A methionine sat at the heart of the binding site on 2-hydroxy-3-oxopropionate reductase, offering its flexible, oily side chain to two helices of a 94-residue minibinder. Around it lay more hydrophobic surface, some exposed backbone and a few charged side chains.

Target sequence: MLDAPVSGAEPGAVAGTLAIMVGGDETAFEALKPVLLQMGASATRVGPLGAGNVAKLANQAIVAVNIAVLGEALVLAHRAGVDPAAVLDAIGGGLAGSNVMKAKGPMMLAGGFNPGFRVELHAKDLDNALATGHETATPLPLTAAVREMLAALSASGQDDRDHSALVSYFERLSGTELPR

Starting binder: GPGTTLEDEASELIAEVVDAFNEGKYSDEIAEKMKEIRKTLKEYLRKLKKAIDAGDNGELSDEEAEKKIRAINRKERKKLRKRMREVREVIKAL

The predicted pose of the binder on its target:
């Protein structure tokens, strides 16, 4: 038996470059791998049955925290009198750079939050990550913090927006908006 | 369903194919229909790249390129959803 969740968001689904994370029997994985590769660029067996779902939860936790800290950092720059766009240009090639920054930084600067990946959907994924953390006695303090920030977005009617709308949480917290 | 991303739809289809495989329901038709999805994805990517390049090269204005990209997305995603349903229909018949 196999589990095979995917990662790559809308760009990966469109490009046929989804990363497929597989848990289960190795012989079963090798038999199905050619079929899975019709939809993805990679299919990686990460462990026994259920390991694919765990890898997906880890992915969603990292992406959420990266989006949240990016929003926080851009608001910091703005409040300090520095152009957030200039900051992204300066740091994007260094260790702070990420695929999250490339995809979501422009959305935060423009204030355009047409979904890619909805706030509501990411909140559900973090609920699953937190539940797995509880079941395995694994503390997830950063994930828990971002889950609450997503709850604040939900409470203000932003469930249907892209998860880059997390910047609005930090804008509200500081009483400002990025320049638009 | 409404508000479902293409990534979510792809994830659901992959899960259904995996479930069929786990139940011993292999079919060459499933594999063939999955290849049709791959072909559609390649054509979709080719069309997107061409429209993006035309915007970058100045053959289209930024507004014209964005409009063309939106039209490509709408049409090709409809085709992909049709191909995914065809796979589901093969699975259901087994």
């Amino acid at each position: 038996m196999l589990d095979a969740p995917v990662s790559g968001a809308e760009p990966g689904a469109v490009a046929g470059t989804l990363a497929i994370m597989v848990g289960g029997d190795e012989t079963a994985f090798e038999a199905l791998k050619p079929v899975l590769l019709q939809m993805g660029a990679s299919a990686t067996r990460v462990g026994p049955l259920g390991a694919g779902n765990v890898a997906k939860l880890a992915n969603q936790a990292i992406v959420a925290v990266n989006i949240a800290v990016l929003g926080e950092a851009l608001v910091l720059a703005h409040r300090a009198g520095v152009d957030p766009a200039a900051v992204l240009d300066a740091i994007g090639g260094g260790l702070a750079g990420s695929n999250v920054m490339k995809a979501k930084g422009p959305m935060m600067l423009a204030g355009g939050f047409n979904p890619g990946f909805r706030v509501e959907l990411h909140a559900k994924d973090l609920d699953n990550a937190l539940a797995t953390g509880h079941e395995t006695a694994t503390p997830l303090p950063l994930t828990a913090a971002v889950r609450e920030m997503l709850a604040a977005l939900s409470a203000s009617g932003q469930d249907d927006r892209d998860h880059s709308a997390l910047v609005s949480y930090f804008e509200r917290l500081s009483g400002t908006e990025l320049p638009r | 369903g409404p508000g479902t991303t293409l990534e979510d739809e792809a994830s659901e289809l992959i899960a259904e194919v995996v479930d069929a495989f786990n139940e011993g329901k292999y079919s060459d038709e499933i594999a063939e229909k999955m290849k049709e999805i791959r072909k559609t994805l390649k054509e979709y990517l080719r069309k997107l790249k061409k429209a993006i390049d035309a915007g970058d090269n100045g053959e289209l204005s930024d507004e014209e390129a964005e409009k063309k990209i939106r039209a490509i997305n709408r049409k090709e995603r409809k085709k992909l959803r049709k191909r995914m349903r065809e796979v589901r229909e093969v699975i259901k018949a087994l």

That methionine, the target's Met39, met Ile14 from the binder's first helix and Met34 and Ile37 from its second. The third helix supplied Arg77, which formed a salt bridge with target Glu10.

Each candidate was made from the reference, meaning the best design so far, and compared with it. All structures and binding effects here were computed, and it would take experiments to confirm them.

## Candidate 1: E7K/I14R

E7K/I14R was predicted to impair binding severely. In the starting binder, Glu7 hydrogen-bonded to the backbone of target Ala9, while Ile14 rested against target Ile20 and Met39. The candidate could not be placed reliably on the target. Pushing a charged arginine into a hydrophobic patch was a plausible cause, although the charge reversal at position 7 may also have contributed.

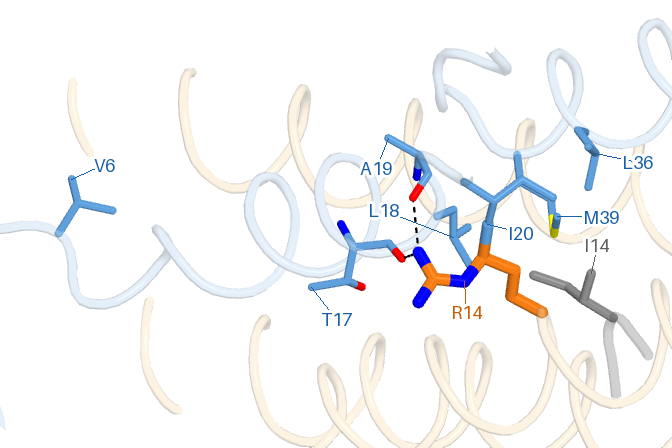
I14R near target Ile20, Leu36 and Met39, with the old side chain in gray, the new one in orange and target residues in blue. In every panel, a dashed line is a polar contact in that particular model; the text follows the consensus of the predictions, so the two can differ.

## Candidate 2: A31L

A31L came out far ahead in the prediction. The small alanine on the binder's second helix had only grazed target Val35, whereas leucine reached across Pro34, Val35 and Gln38. Covering more of this target helix probably explained the gain, even though binder Ile14 lost touch with target Ile20. This candidate became the reference.

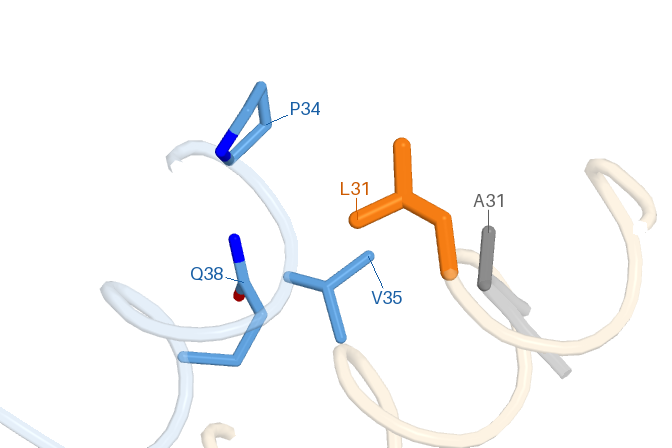
A31L beside target Pro34, Val35 and Gln38.

## Candidate 3: L6R

Predicted binding was essentially unchanged by L6R. Leu6, early in the binder's first helix, lay against target Ala13 and Val14 and made a backbone hydrogen bond to Glu10. Arginine kept only the Val14 contact, perhaps using its long carbon stem as a stand-in for leucine. The reference retained Leu6.

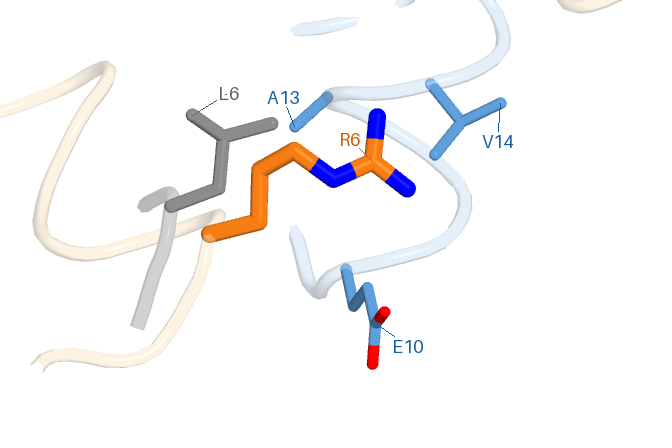
L6R with target Glu10, Ala13 and Val14.

## Candidate 4: L41H/L45V

L41H/L45V came out level with the reference in the prediction. On the binder's second helix, Leu41 had touched target Val14. Histidine instead hydrogen-bonded to the backbone of target Ala13 and Val14 and leaned on Ala15 and Gly16. Valine at position 45 preserved the contact with target Ala15. The new bonds may only have repaid the cost of taking polar groups out of water, and the pair was set aside.

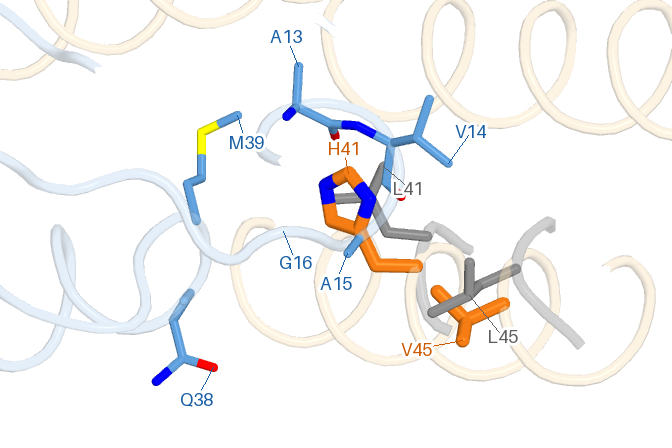
L41H/L45V along the target stretch from Ala13 to Gly16.

## Candidate 5: I14F/L31I

With I14F/L31I, the binder was predicted to bind much more weakly. Its Ile14 had touched only target Met39, while phenylalanine also reached Val6, Ile20 and Leu36. Isoleucine at position 31 kept target Pro34 and Val35 but lost Gln38. Crowding by the ring or a poorer fit of isoleucine could have been responsible. Either way, touching more residues did not make a better design.

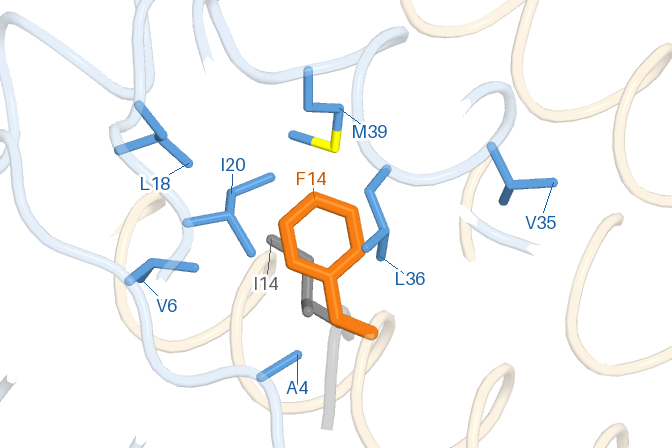
I14F among target Val6, Ile20, Leu36 and Met39.

## Candidate 6: E7D

E7D made no appreciable difference to predicted binding and was not kept. The shorter aspartate still touched target Ala9 but lost glutamate's hydrogen bond to its backbone, and it sat near the like charge of target Glu10. This tolerance suggested that the bond had contributed little.

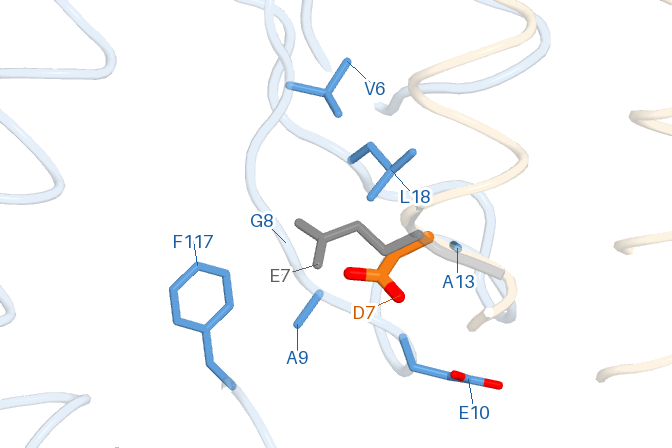
E7D near target Gly8, Ala9 and Glu10.

## Candidate 7: R38E

R38E was predicted to diminish binding sharply. Both side chains at this second-helix position rested on target Gln38, so the local contact did not explain the drop. Farther away, binder Leu6 lost target Ala13 and binder Glu7 lost target Ala9, while other contacts formed. Reversing the charge may have disturbed the electrostatics or the way the binder settled. Arg38 stayed.

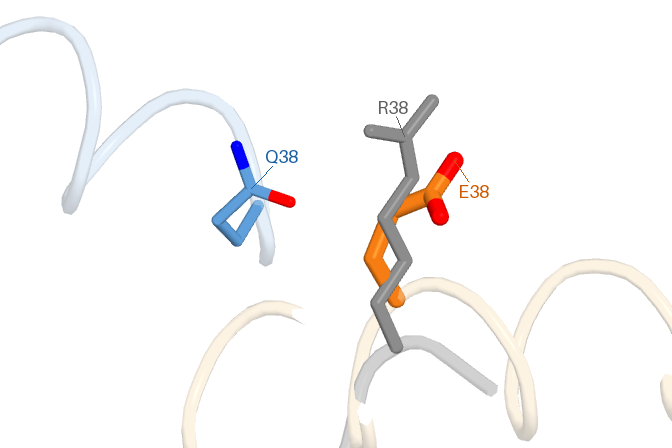
R38E next to target Gln38.

## Candidate 8: L45K

The prediction for L45K was about the same as for the reference. Leucine had sat against target Ala15, which lysine only brushed. That contact seemed to matter little, and the mutation was not carried forward.

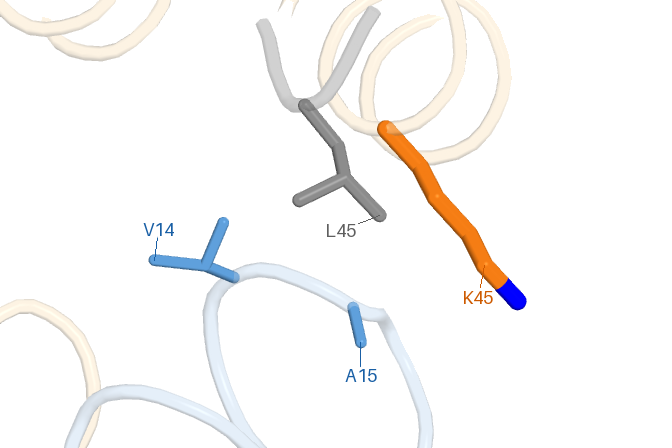
L45K beside target Val14 and Ala15.

## Candidate 9: L31M/R38Y

L31M/R38Y fell far behind in the prediction. Methionine met the same target residues as leucine had, Pro34, Val35 and Gln38, and tyrosine kept arginine's contact with Gln38. Elsewhere, binder Leu6 lost target Glu10 and Ala13, and binder Tyr26 lost target Leu32, while binder Glu7 picked up target Gly8 and Leu18. This hinted at a shifted fit, but neither mutation could be blamed alone.

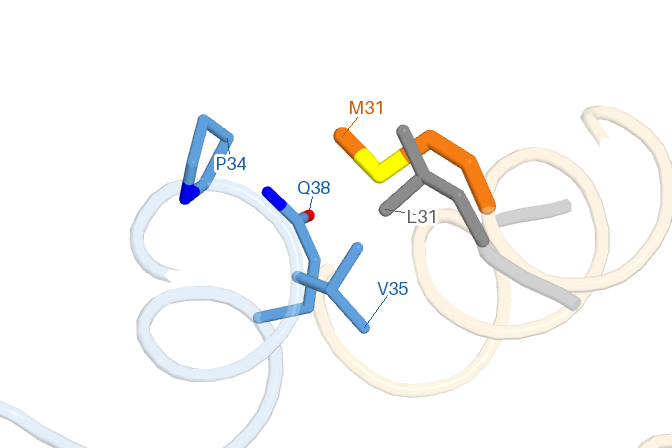
L31M against target Pro34, Val35 and Gln38.

## Candidate 10: R38F/M84Q

Much weaker binding was predicted for R38F/M84Q. In the reference, Arg38 lay on target Gln38, and Met84 in the third helix just skimmed target Met39. No dependable model of the new complex emerged. The loss of arginine was one possible cause, and a polar glutamine unsettling the binder's own packing was another.

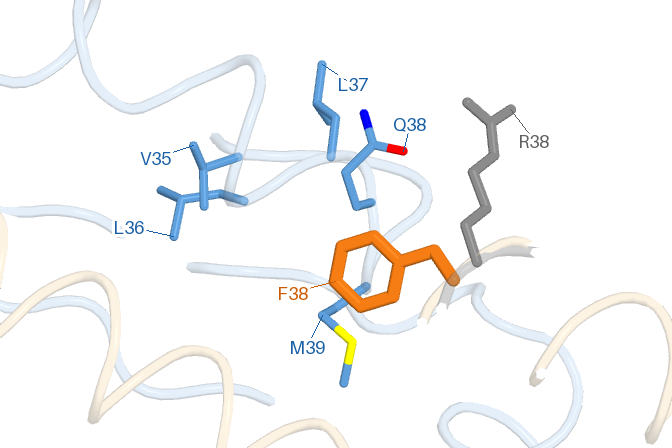
R38F laid onto the reference's pose, near the target stretch from Val35 to Met39.

## Candidate 11: G3E

G3E left predicted binding about where it was. Gly3, in the binder's opening loop, had only a glancing contact with target Arg118. Glutamate could in principle have paired with that charge, but it found no lasting partner, perhaps because the loop was mobile. Glycine remained.

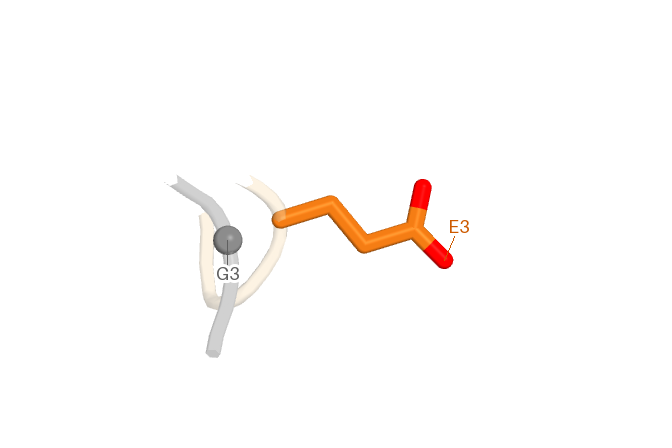
G3E, with no target residue close enough to be drawn.

## Candidate 12: E7I/M34K/K35S

E7I/M34K/K35S was predicted to impair binding greatly. Binder Met34 had nestled against target Val35, Gln38 and Met39, with binder Lys35 also on Gln38 and binder Glu7 on target Ala9. The candidate had no trustworthy bound arrangement. A charge in place of the central methionine was a chemically likely culprit, though the mutations were not tested separately.

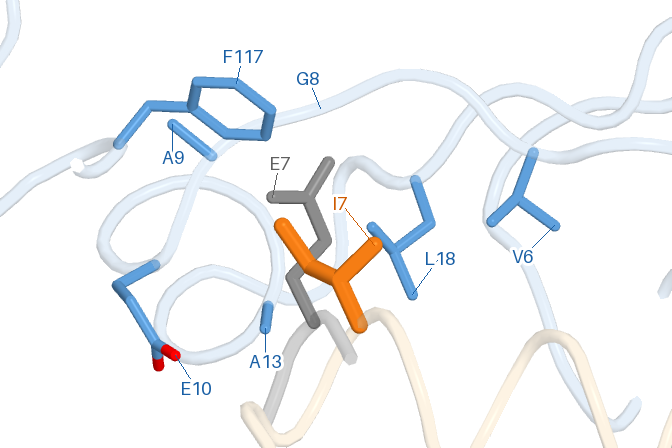
E7I near target Val6, Ala9, Glu10 and Phe117.

## Candidate 13: I14V/N22T/L31F

The prediction put I14V/N22T/L31F far behind the reference. Valine kept isoleucine's contact with target Met39, and phenylalanine kept leucine's with target Pro34, Val35 and Gln38. Threonine, in the first helix, still touched target Met1 but lost Asn22's hydrogen bond to the backbone of target Leu2. That missing bond, a smaller residue at 14 or a bulky ring at 31 could each have played a part.

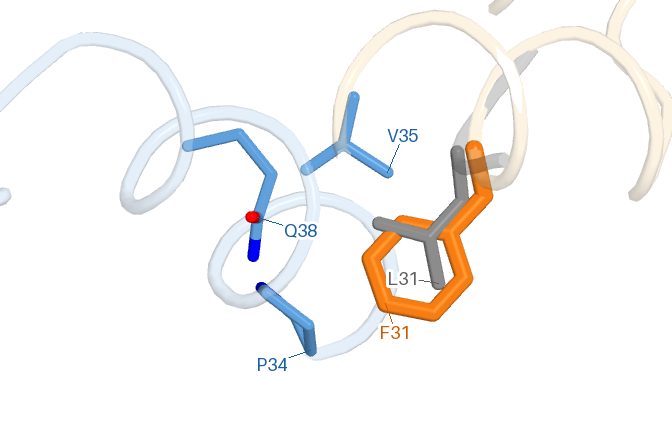
L31F facing target Pro34, Val35 and Gln38.

## Candidate 14: I14L

I14L was neutral in the prediction and was not adopted. Leucine held on to target Met39 and added Leu36, while binder Ala10 also reached Met39. The patch apparently accepted either branching pattern in a hydrophobic side chain of this size.

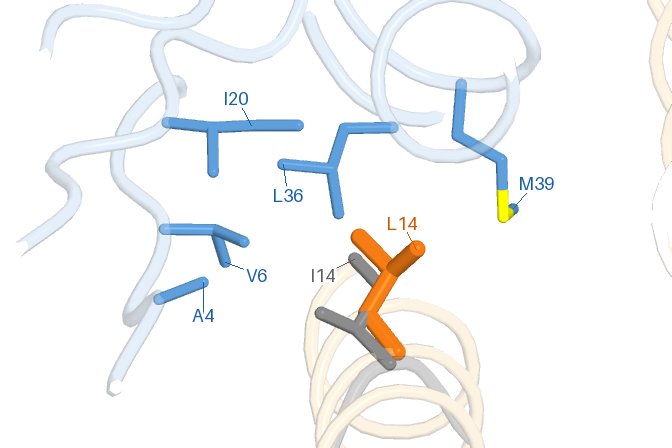
I14L among target Val6, Ile20, Leu36 and Met39.

## Candidate 15: F21I/R38H

F21I/R38H was predicted to bind about as tightly as the reference. Phe21, in the binder's first helix, had spread over target Leu2, Ala28, Ala31 and Leu32, of which isoleucine retained only Leu32. Histidine kept arginine's contact with target Gln38 and added a hydrogen bond to its backbone. A gain may have offset a loss, or both mutations may have been mild. Neither was kept.

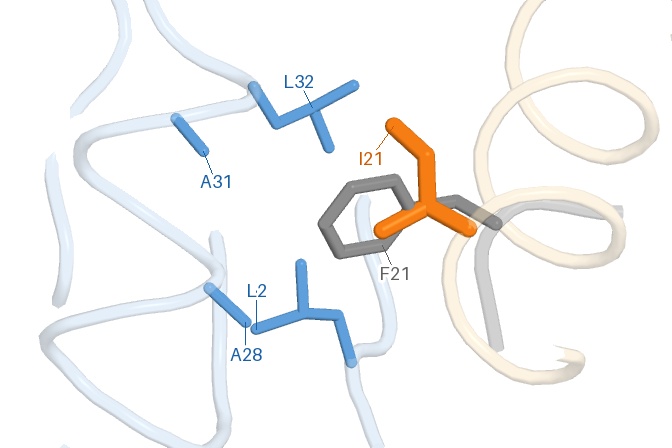
F21I with target Leu2, Ala28, Ala31 and Leu32.

## Candidate 16: E7Y/L41H

E7Y/L41H was predicted to boost binding. Where glutamate had met only target Ala9 and Glu10, tyrosine also lay against Val6, Ser7, Ala13, Leu18 and Phe117, and hydrogen-bonded to Lys56 and the Val6 backbone. A ring tipped with a hydroxyl seemed well suited to this mix of oily and polar groups.

Histidine at 41 traded leucine's packing against target Val14 for a hydrogen bond to its backbone and contacts with Ala15 and Gly16. Since L41H had been neutral alongside L45V, tyrosine was the likelier contributor, but it was never tested alone. Both mutations entered the reference.

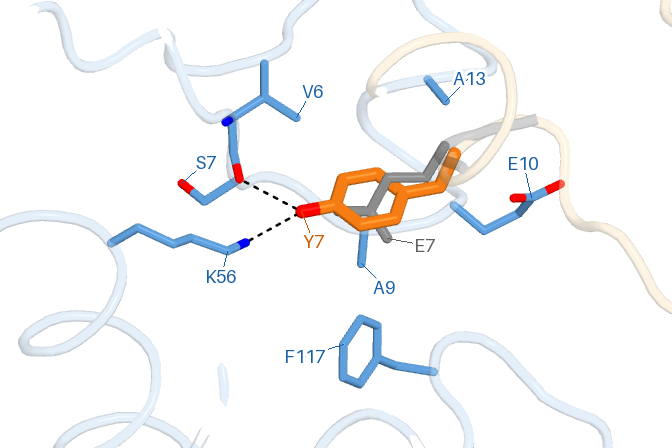
E7Y surrounded by target Val6, Ser7, Ala9, Lys56 and Phe117.

## Candidate 17: I14L

On the new reference, I14L again left predicted binding much the same. Isoleucine had touched target Val6 and Met39, and leucine kept only Met39, while binder His41 gained a hydrogen bond to the backbone of target Gly16. The two isomers still looked interchangeable, and the reference stood.

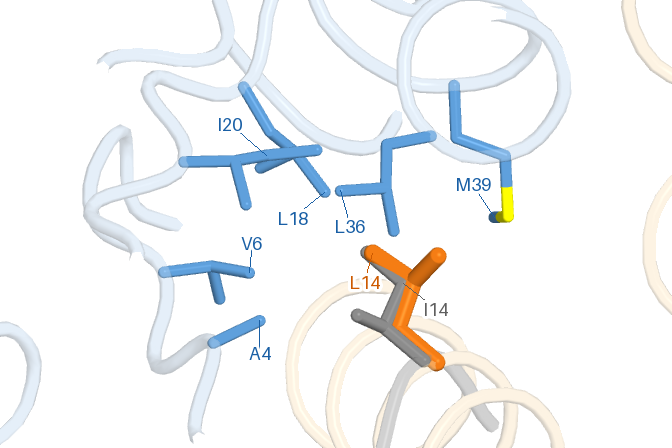
I14L near target Val6, Leu18, Ile20 and Met39.

## Candidate 18: D8E/I14L/L45V

D8E/I14L/L45V came out ahead in the prediction. Asp8, in the binder's first helix, had formed a salt bridge with target Arg118. The longer glutamate kept it and also reached target Leu121. Positions 14 and 45 stayed on target Met39 and Ala15, respectively. In the binder's opening loop, Thr5 gained target Pro115 as Gly3 lost a backbone hydrogen bond to Arg118.

Glutamate's extra reach offered a plausible explanation, given that I14L alone had been neutral, but the gain belonged to the combination. All three mutations were carried forward.

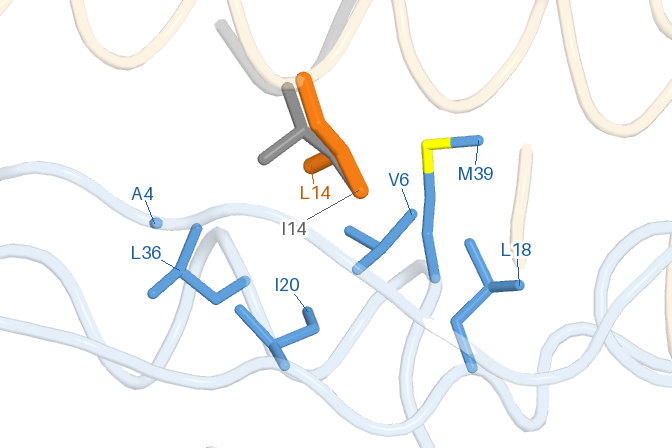
I14L beside target Val6, Ile20, Leu36 and Met39.

## The best design and what the target favored

Candidate 18 was the best design overall. It carried E7Y/D8E/I14L/A31L/L41H/L45V, had a confidently modelled interface and was predicted to bind far more tightly than the starting binder.

Final binder: GPGTTLYEEASELLAEVVDAFNEGKYSDEILEKMKEIRKTHKEYVRKLKKAIDAGDNGELSDEEAEKKIRAINRKERKKLRKRMREVREVIKAL

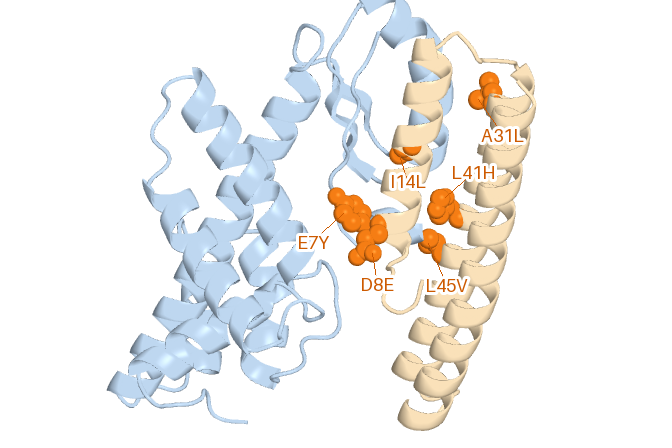
The whole final complex, with the target in pale blue, the binder in pale orange and side chains that differ from the start as orange spheres.

The predictions favored a hydrophobic center, with binder Leu13, Met34, Ile37 and either leucine or isoleucine at 14 gathered around target Met39. Next to it, leucine at binder position 31, lying on target Val35 and Gln38, gave the clearest single gain. Isoleucine, methionine and phenylalanine there appeared only in combinations that fell far behind.

Around that center, the favored design paired packing with polar contacts: tyrosine at 7 reaching target Phe117 and Lys56, glutamate at 8 on target Arg118, and histidine at 41 over target Ala15 and Gly16. It also preserved binder Asn22's hydrogen bond and Arg77's salt bridge. Binder positions 3, 6 and 45 tolerated the substitutions tried.

The clearest thing to avoid was glutamate at binder position 38, where the predictions favored keeping arginine and tolerated histidine in one pairing. On the less direct evidence of combined mutations, they also argued against phenylalanine or tyrosine at 38, a change of size at 14, and a charge at 14 or 34, within the oily patch around the target's methionine.